# Shaping a helical minibinder against a GntR C-terminal domain

The starting design was an 86-residue minibinder that laid two helices against the GntR C-terminal domain-containing protein from Paenalcaligenes hominis.

Target sequence: MPDAVILGSSPIDLMNARLVLEPAIAATAAMHASTQDIHSMQDLIERGRQAQTPQEWEHWDSALHQRIGDATHNQLLQYFYRVLSVARSQTEWGRLRQQTLNTKNQQLYSEQHAAILQAIQARAPQEAAECMRTHLHTVKRTLIDGIDL

Starting binder: SDEDEEVARGFIALAQEAKNMIEELEEELEDADDDDDDDDDDDDENRKFLLKILIEALKKLLELFENFAKENGNEEAAAFLEALRQ

Predicted starting complex, target first:
């Protein structure tokens, strides 16, 4: 099962892989997401907003990105994203996220998640890809700042 | 170990599926560019954009897989992935 495949072990390597794949996933979801997919994504964003701990927020963040992958209705893209999800569990990802997540960046990330969903709902694949790319660059920059501390 | 061998087989199989998808997407993109209708509306541009971003993403993902194989000393997988890329 490629689910155990690790694409470079570090959180920065994970972010580089996410930047390769997830904007294309968001663009694909913009073209193929059902109404049920969109409602599920909105629910996951709201659950993330209500998270009480960084671990809870991370759980809902991971679920949202998986749900966007599911909304592509493309099994190969879903499988590639599952590989990235395994890497999130097998790196220092959790430690670094706990060190760097705070209320301010969680609010920013939730706003960026809403922008991605709005682009998907509008059937705008270019906007969805760019919104996802912006989000992932923000996350990557925050993680880099955390490593330098 | 048996887990390492299973991971390597899954990795190679995944790379082959990505290459197949790239070829299908490239053929679809080529057909779209040869269309003589000149009815380029927003749906056509969205479709061409999606094809291009998927092709680019999959090609970069194959490069990441090749780099991973090299970093882990899996010379057989790395050589396979290099050949697949060409």
């Amino acid at each position: 099962m490629p689910d155990a495949v690790i694409l470079g072990s570090s959180p920065i390597d994970l972010m580089n892989a996410r930047l390769v794949l997830e904007p294309a996933i968001a663009a694909t979801a913009a073209m193929h997401a059902s109404t049920q997919d969109i409602h599920s994504m909105q629910d996951l964003i709201e659950r993330g907003r209500q998270a009480q701990t960084p671990q809870e927020w991370e759980h809902w963040d991971s679920a949202l990105h998986q749900r966007i992958g599911d909304a592509t209705h493309n099994q190969l893209l879903q499988y590639f994203y599952r590989v990235l999800s395994v890497a999130r569990s097998q790196t220092e990802w959790g430690r670094l996220r706990q060190q760097t997540l705070n209320t301010k960046n969680q609010q920013l990330y939730s706003e960026q998640h809403a922008a991605i969903l709005q682009a998907i709902q509008a059937r705008a694949p270019q906007e969805a890809a760019e919104c996802m790319r912006t989000h992932l660059h923000t996350v990557k920059r925050t993680l880099i700042d955390g490593i330098d501390l | 170990s048996d887990e390492d061998e299973e991971v390597a087989r899954g990795f190679i199989a995944l790379a082959q599926e990505a290459k197949n998808m790239i070829e299908e997407l490239e053929e679809e993109l080529e057909d779209a560019d040869d269309d003589d209708d000149d009815d380029d509306d927003d749906d056509d541009e969205n479709r061409k954009f999606l094809l291009k971003i998927l092709i680019e993403a999959l090609k970069k993902l194959l490069e990441l897989f090749e780099n991973f194989a090299k970093e882990n000393g899996n010379e057989e997988a790395a050589a396979f992935l290099e050949a697949l890329r060409q």

Binder helix 1 rested on the target's V5, L76, Y79 and F80. Helix 2 ran from the target's M31 and P125, past A24, V20 and F80, to I6. All structures and binding effects here were computed, and it would take experiments to confirm them. Each round modified the template, meaning the best design up to that point.

## The start of helix 2 and the face of helix 1

Round 1 made N46V, and with it in place the modelled binder appeared to underperform the template by a wide margin. N46, early in helix 2, had rested against the target's M31 and P125, while the variant had no reliable docking position. Asparagine often stabilizes the start of a helix, so the cost may have been structural. The template kept N46.

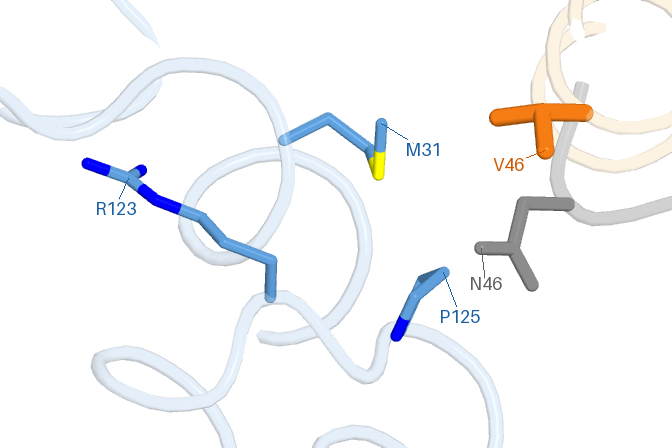
N46V beside target M31, R123 and P125, with the old side chain gray, the new one orange and target residues blue, as in all close-ups. Throughout, dashed lines are the polar contacts of just the one model drawn; the text follows the consensus of the predictions, so the two can differ.

In round 2, incorporating A18I reduced predicted affinity. A18 in helix 1 had sat against the target's F80, but isoleucine held no consistent contact. A branched side chain may have been too bulky for that spot, and alanine stayed.

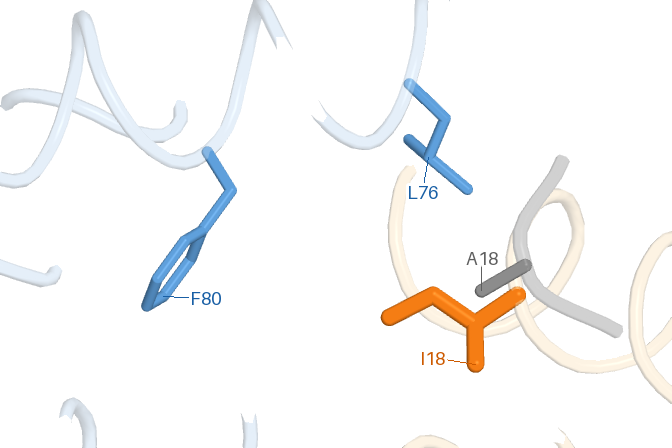
A18I with target L76 and F80.

When round 3 combined G10L and E17M in helix 1, predicted binding went up sharply. G10 had only grazed the target's P2, and E17 its L76. Now L10 lay against the target's Y79 and V86, and M17 against its Q75, L76 and Y79. The binder repositioned, with A13, L14 and A57 gaining contacts while A18, L58 and L61 left the target's F80.

Both changes offered nonpolar surface to a largely hydrophobic patch, and leucine also favors a helix more than glycine does. Their shares of the gain could not be separated. This pair became the template.

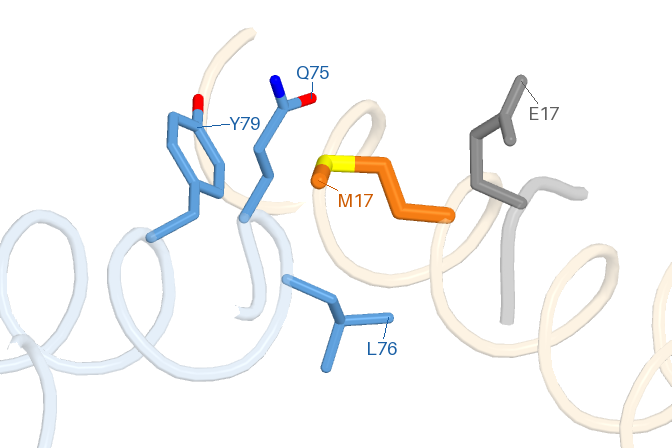
E17M with target Q75, L76 and Y79.

In round 4, the simulated A18N/F65E variant bound far less favorably than the template. A18 had been brushing the target's L76, and F65 in helix 2 had leaned on its L7. Afterward no dependable pose emerged. Both changes put polar groups beside greasy residues, so either could have been responsible, and neither was kept.

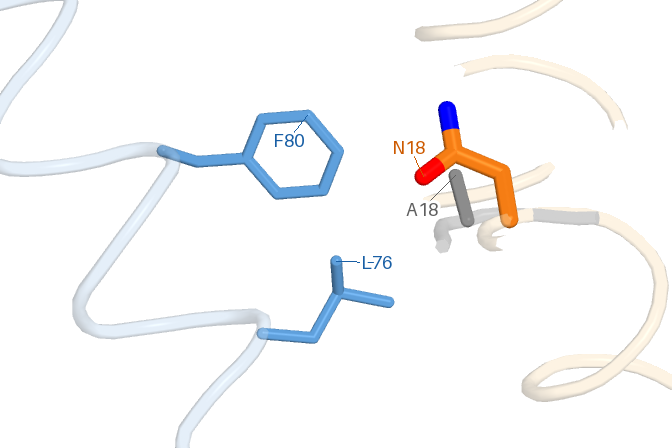
A18N with target L76 and F80.

## Helix 3 and the target's M31 patch

Round 5's A79I left the binder appearing to fall far short of the template in predicted binding. Neither side chain at this helix 3 position touched the target consistently. Even so, the binder moved: V7 and L10 left the target's V86 and L10 left its Y79, while M21 and L58 found its L77 and F80. Extra bulk may have disturbed the binder's own helix packing. The change was dropped.

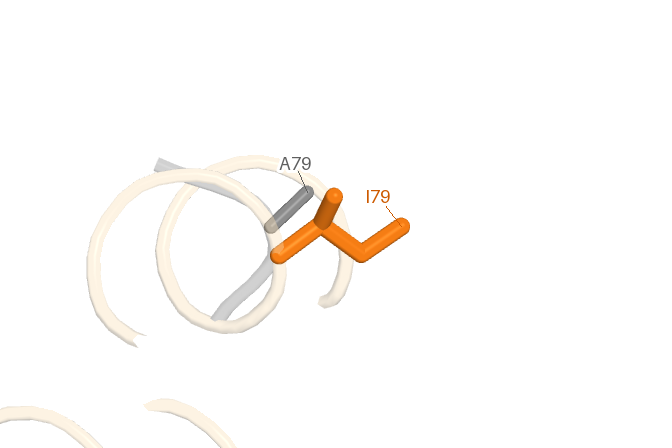
A79I, with the old binder overlaid on the new pose and no target residue near enough to draw.

Incorporating L50W in round 6 cut predicted affinity steeply. L50 in helix 2 had nestled against the target's A27, T28 and M31, whereas the tryptophan variant could not be placed with confidence. The large, rigid ring probably did not fit against this helical surface, so leucine remained.

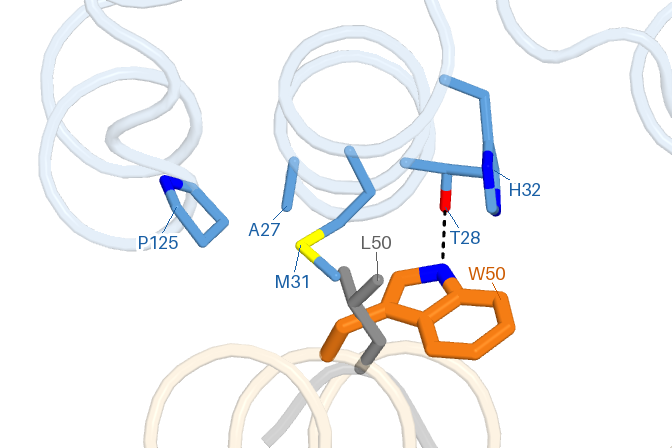
L50W with target A27, T28, M31, H32 and P125.

## Helix 1 near Y79 and helix 2 near A17

With L10I in round 7, predicted binding went down a long way. Leucine had reached the target's Y79 and V86, but isoleucine met its P2 instead. In the altered pose, binder V7, A13 and L14 lost contacts, although L61 regained the target's F80. These side chains are isomers, which suggested that shape mattered beyond hydrophobicity. L10 stayed.

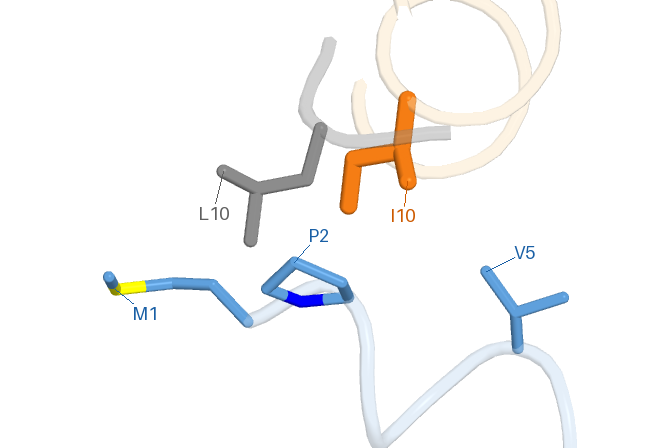
L10I with target M1, P2 and V5, the old binder overlaid on the new pose.

Simulations in round 8 had the L10F/N46V variant binding much less favorably than the template. F10 only skimmed the target's Y79 and missed V86, and binder V7, A13 and L14 again lost contacts as M21, L58 and L61 gained them. V46 kept asparagine's contacts with the target's M31 and P125, so valine could evidently fit there. Since N46V had already fared badly alone, phenylalanine could not be assigned the blame. Both were discarded.

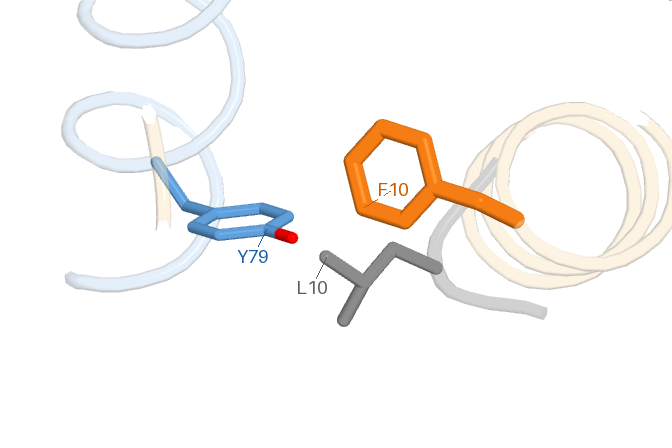
L10F with target Y79, the old binder overlaid on the new pose.

Carrying L64A and A77I in round 9, the modelled binder appeared to trail the template badly. L64 in helix 2 had covered the target's N16 and A17, while binder A77 in helix 3 had no lasting target contact. The variant found no convincing pose. Lost interface packing, crowding within the binder, or both could have been the cause, and the template was unchanged.

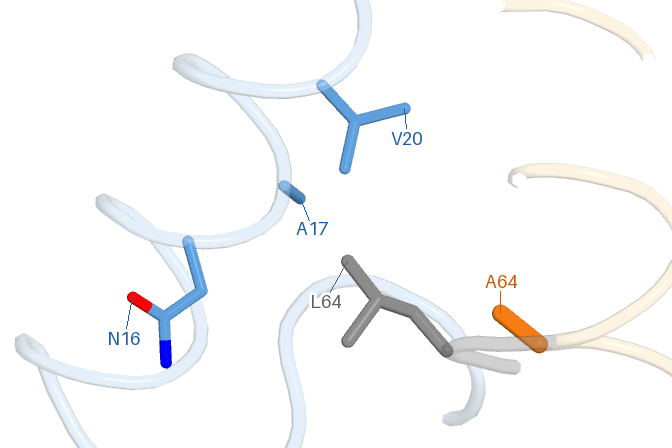
L64A with target N16, A17 and V20.

Round 10 incorporated A13K and L64F, which greatly reduced predicted affinity. In helix 1, K13 still touched the target's Y79 as alanine had. F64 kept the target's N16 and A17 and added its L7. The contacts did not explain the loss, and neither change went forward.

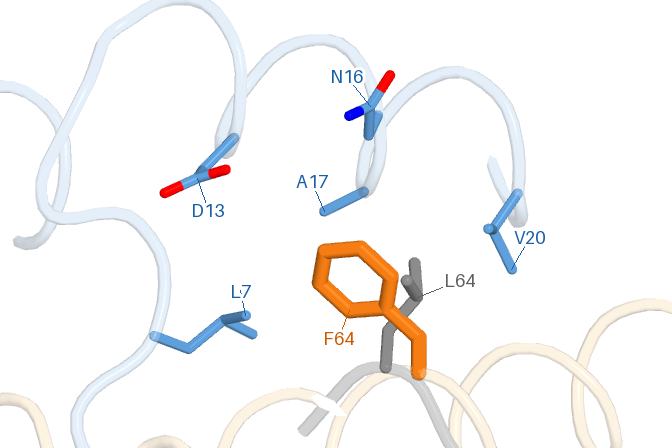
L64F with target L7, D13, N16, A17 and V20.

When round 11 made L10K, predicted binding went down. Lysine gave up the target's Y79 and V86 for a salt bridge with its D3. The binder shifted, losing contacts at V7, F11 and A13 and gaining others at L14, M21 and L58. An exposed ion pair competes with water and apparently did not repay the lost packing, so L10 was retained.

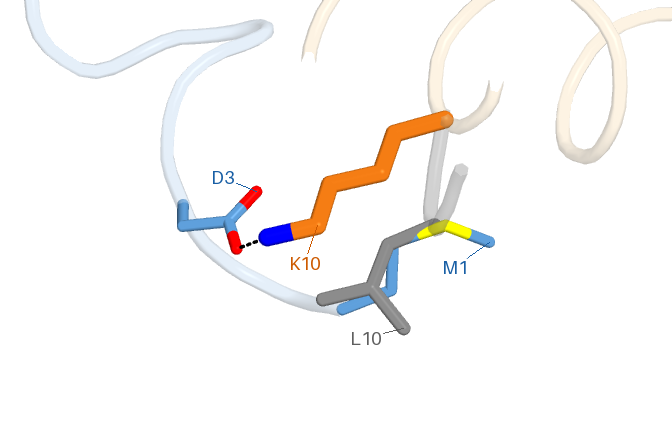
L10K with target M1 and D3, the old binder overlaid on the new pose.

The A8E variant of round 12 bound far less favorably than the template in simulation. A8 in helix 1 had lightly touched the target's D3 and A4, and glutamate made no stable contact. Binder V7 and L10 lost the target's V86 and F11 lost its L7, though L58 gained its F80. Repulsion from the target's D3 was a plausible cause. Alanine stayed.

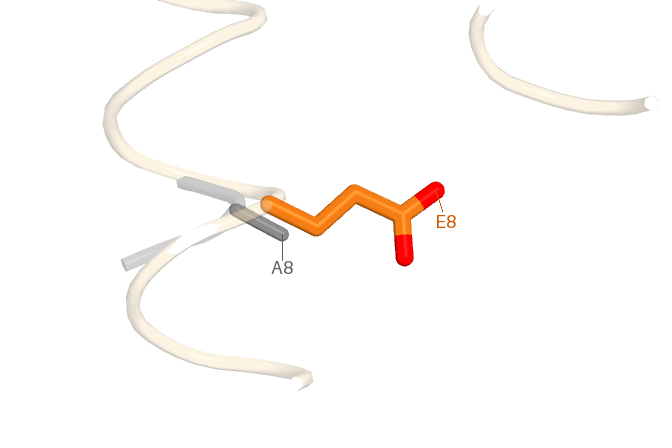
A8E, with the old binder overlaid on the new pose and no target residue near enough to draw.

With L64Y in place in round 13, the binder appeared much weaker than the template in the prediction. Tyrosine kept leucine's contacts with the target's N16 and A17 and hydrogen-bonded to the backbone of its D13. Binder F68 gained the target's V5, while F11 lost its L7. These contacts did not account for so large a drop, though a rigid ring may have suited the site poorly. The change was set aside.

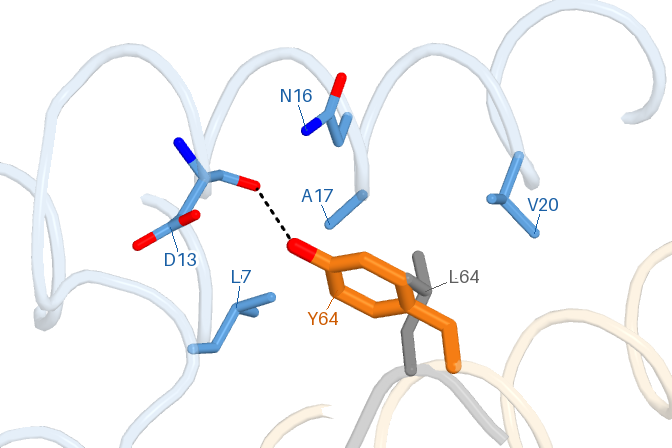
L64Y with target L7, D13, N16, A17 and V20.

## The target's Q75 edge and the length of helix 2

Incorporating L14Y in round 14 boosted predicted affinity. L14 in helix 1 had lain against the target's L76, Y79, F80 and V83. Tyrosine kept L76 and Y79, gave up the other two, and both touched and hydrogen-bonded to the target's Q75. As the binder resettled, A18 met the target's L76 and F80 and F49 met its A129, while V7 and L10 left its V86 and F11 left its L7.

A ring with a polar tip seemed to suit this border between hydrophobic and polar surface. The V86 contact also proved dispensable in this pose. L14Y joined the template.

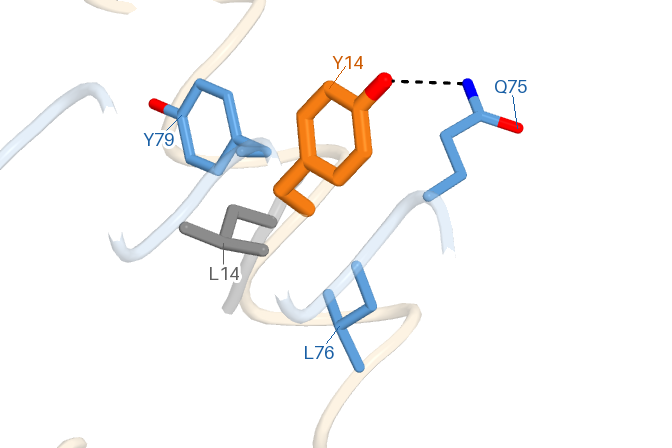
L14Y with target Q75, L76 and Y79, the old binder overlaid on the new pose.

After round 15 made L50Y and K60F in helix 2, predicted binding went down. Y50 kept the target's T28 and M31 and hydrogen-bonded to its H32, but lost its A27. F60 spread over the target's A17, V20 and L21, where lysine had touched only V20. The pose moved, giving binder M17, M21 and F68 new contacts but pulling A18 off the target's L76 and F80 and N46 off its M31. Either ring might have displaced the binder, and neither was adopted.

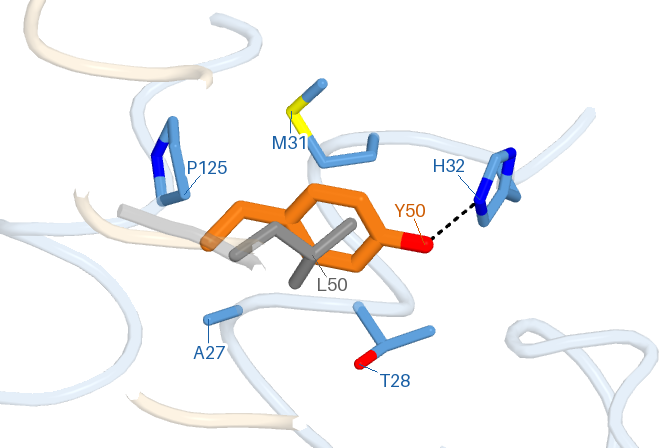
L50Y with target A27, T28, M31, H32 and P125.

In round 16, the simulated L64M variant bound about as favorably as the template. Methionine preserved leucine's contacts with the target's A17 and V20 and added its N16. A flexible chain of similar size seemed able to stand in for leucine, but with no clear gain, L64 stayed.

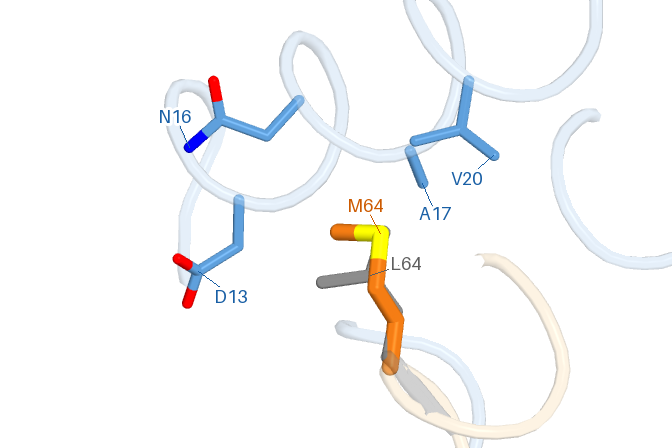
L64M with target D13, N16, A17 and V20.

## What this target wants from a binder

The best design came from round 14 and carried G10L, E17M and L14Y. It had a confidently modelled interface and was predicted to bind far better than the starting design.

Final binder: SDEDEEVARLFIAYAQMAKNMIEELEEELEDADDDDDDDDDDDDENRKFLLKILIEALKKLLELFENFAKENGNEEAAAFLEALRQ

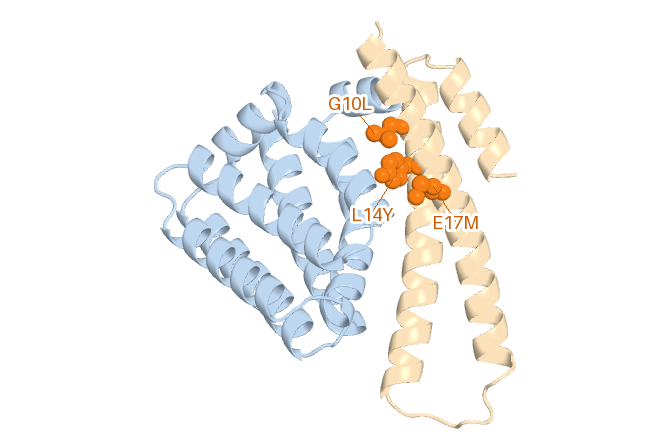
The whole final complex, with the target pale blue, the binder pale orange and side chains that differ from the start as orange spheres.

On binder helix 1, the predictions favored leucine at 10 against the target's Y79, tyrosine at 14 reaching its Q75, and a small alanine at 18 over its L76 and F80. M17 arrived together with L10 but was not among the final contacts, so its own value remained uncertain.

On helix 2, they favored keeping N46 and L50 at the target's M31 patch, and leucine or methionine at 64 against its A17 and V20. Binder F49, I53, L54, L58, L61, F65 and F68 completed the hydrophobic face, though none was changed on its own.

The predictions argued against isoleucine or lysine at binder position 10, isoleucine at 18, valine at 46, glutamate at 8 near the target's D3, and extra bulk at 79 in helix 3. Every variant with an aromatic ring at 50 or 64 also lost ground, some in combination with other changes. Overall, they favored well-fitted nonpolar side chains, with a new polar contact accompanying a gain only at the target's Q75 edge.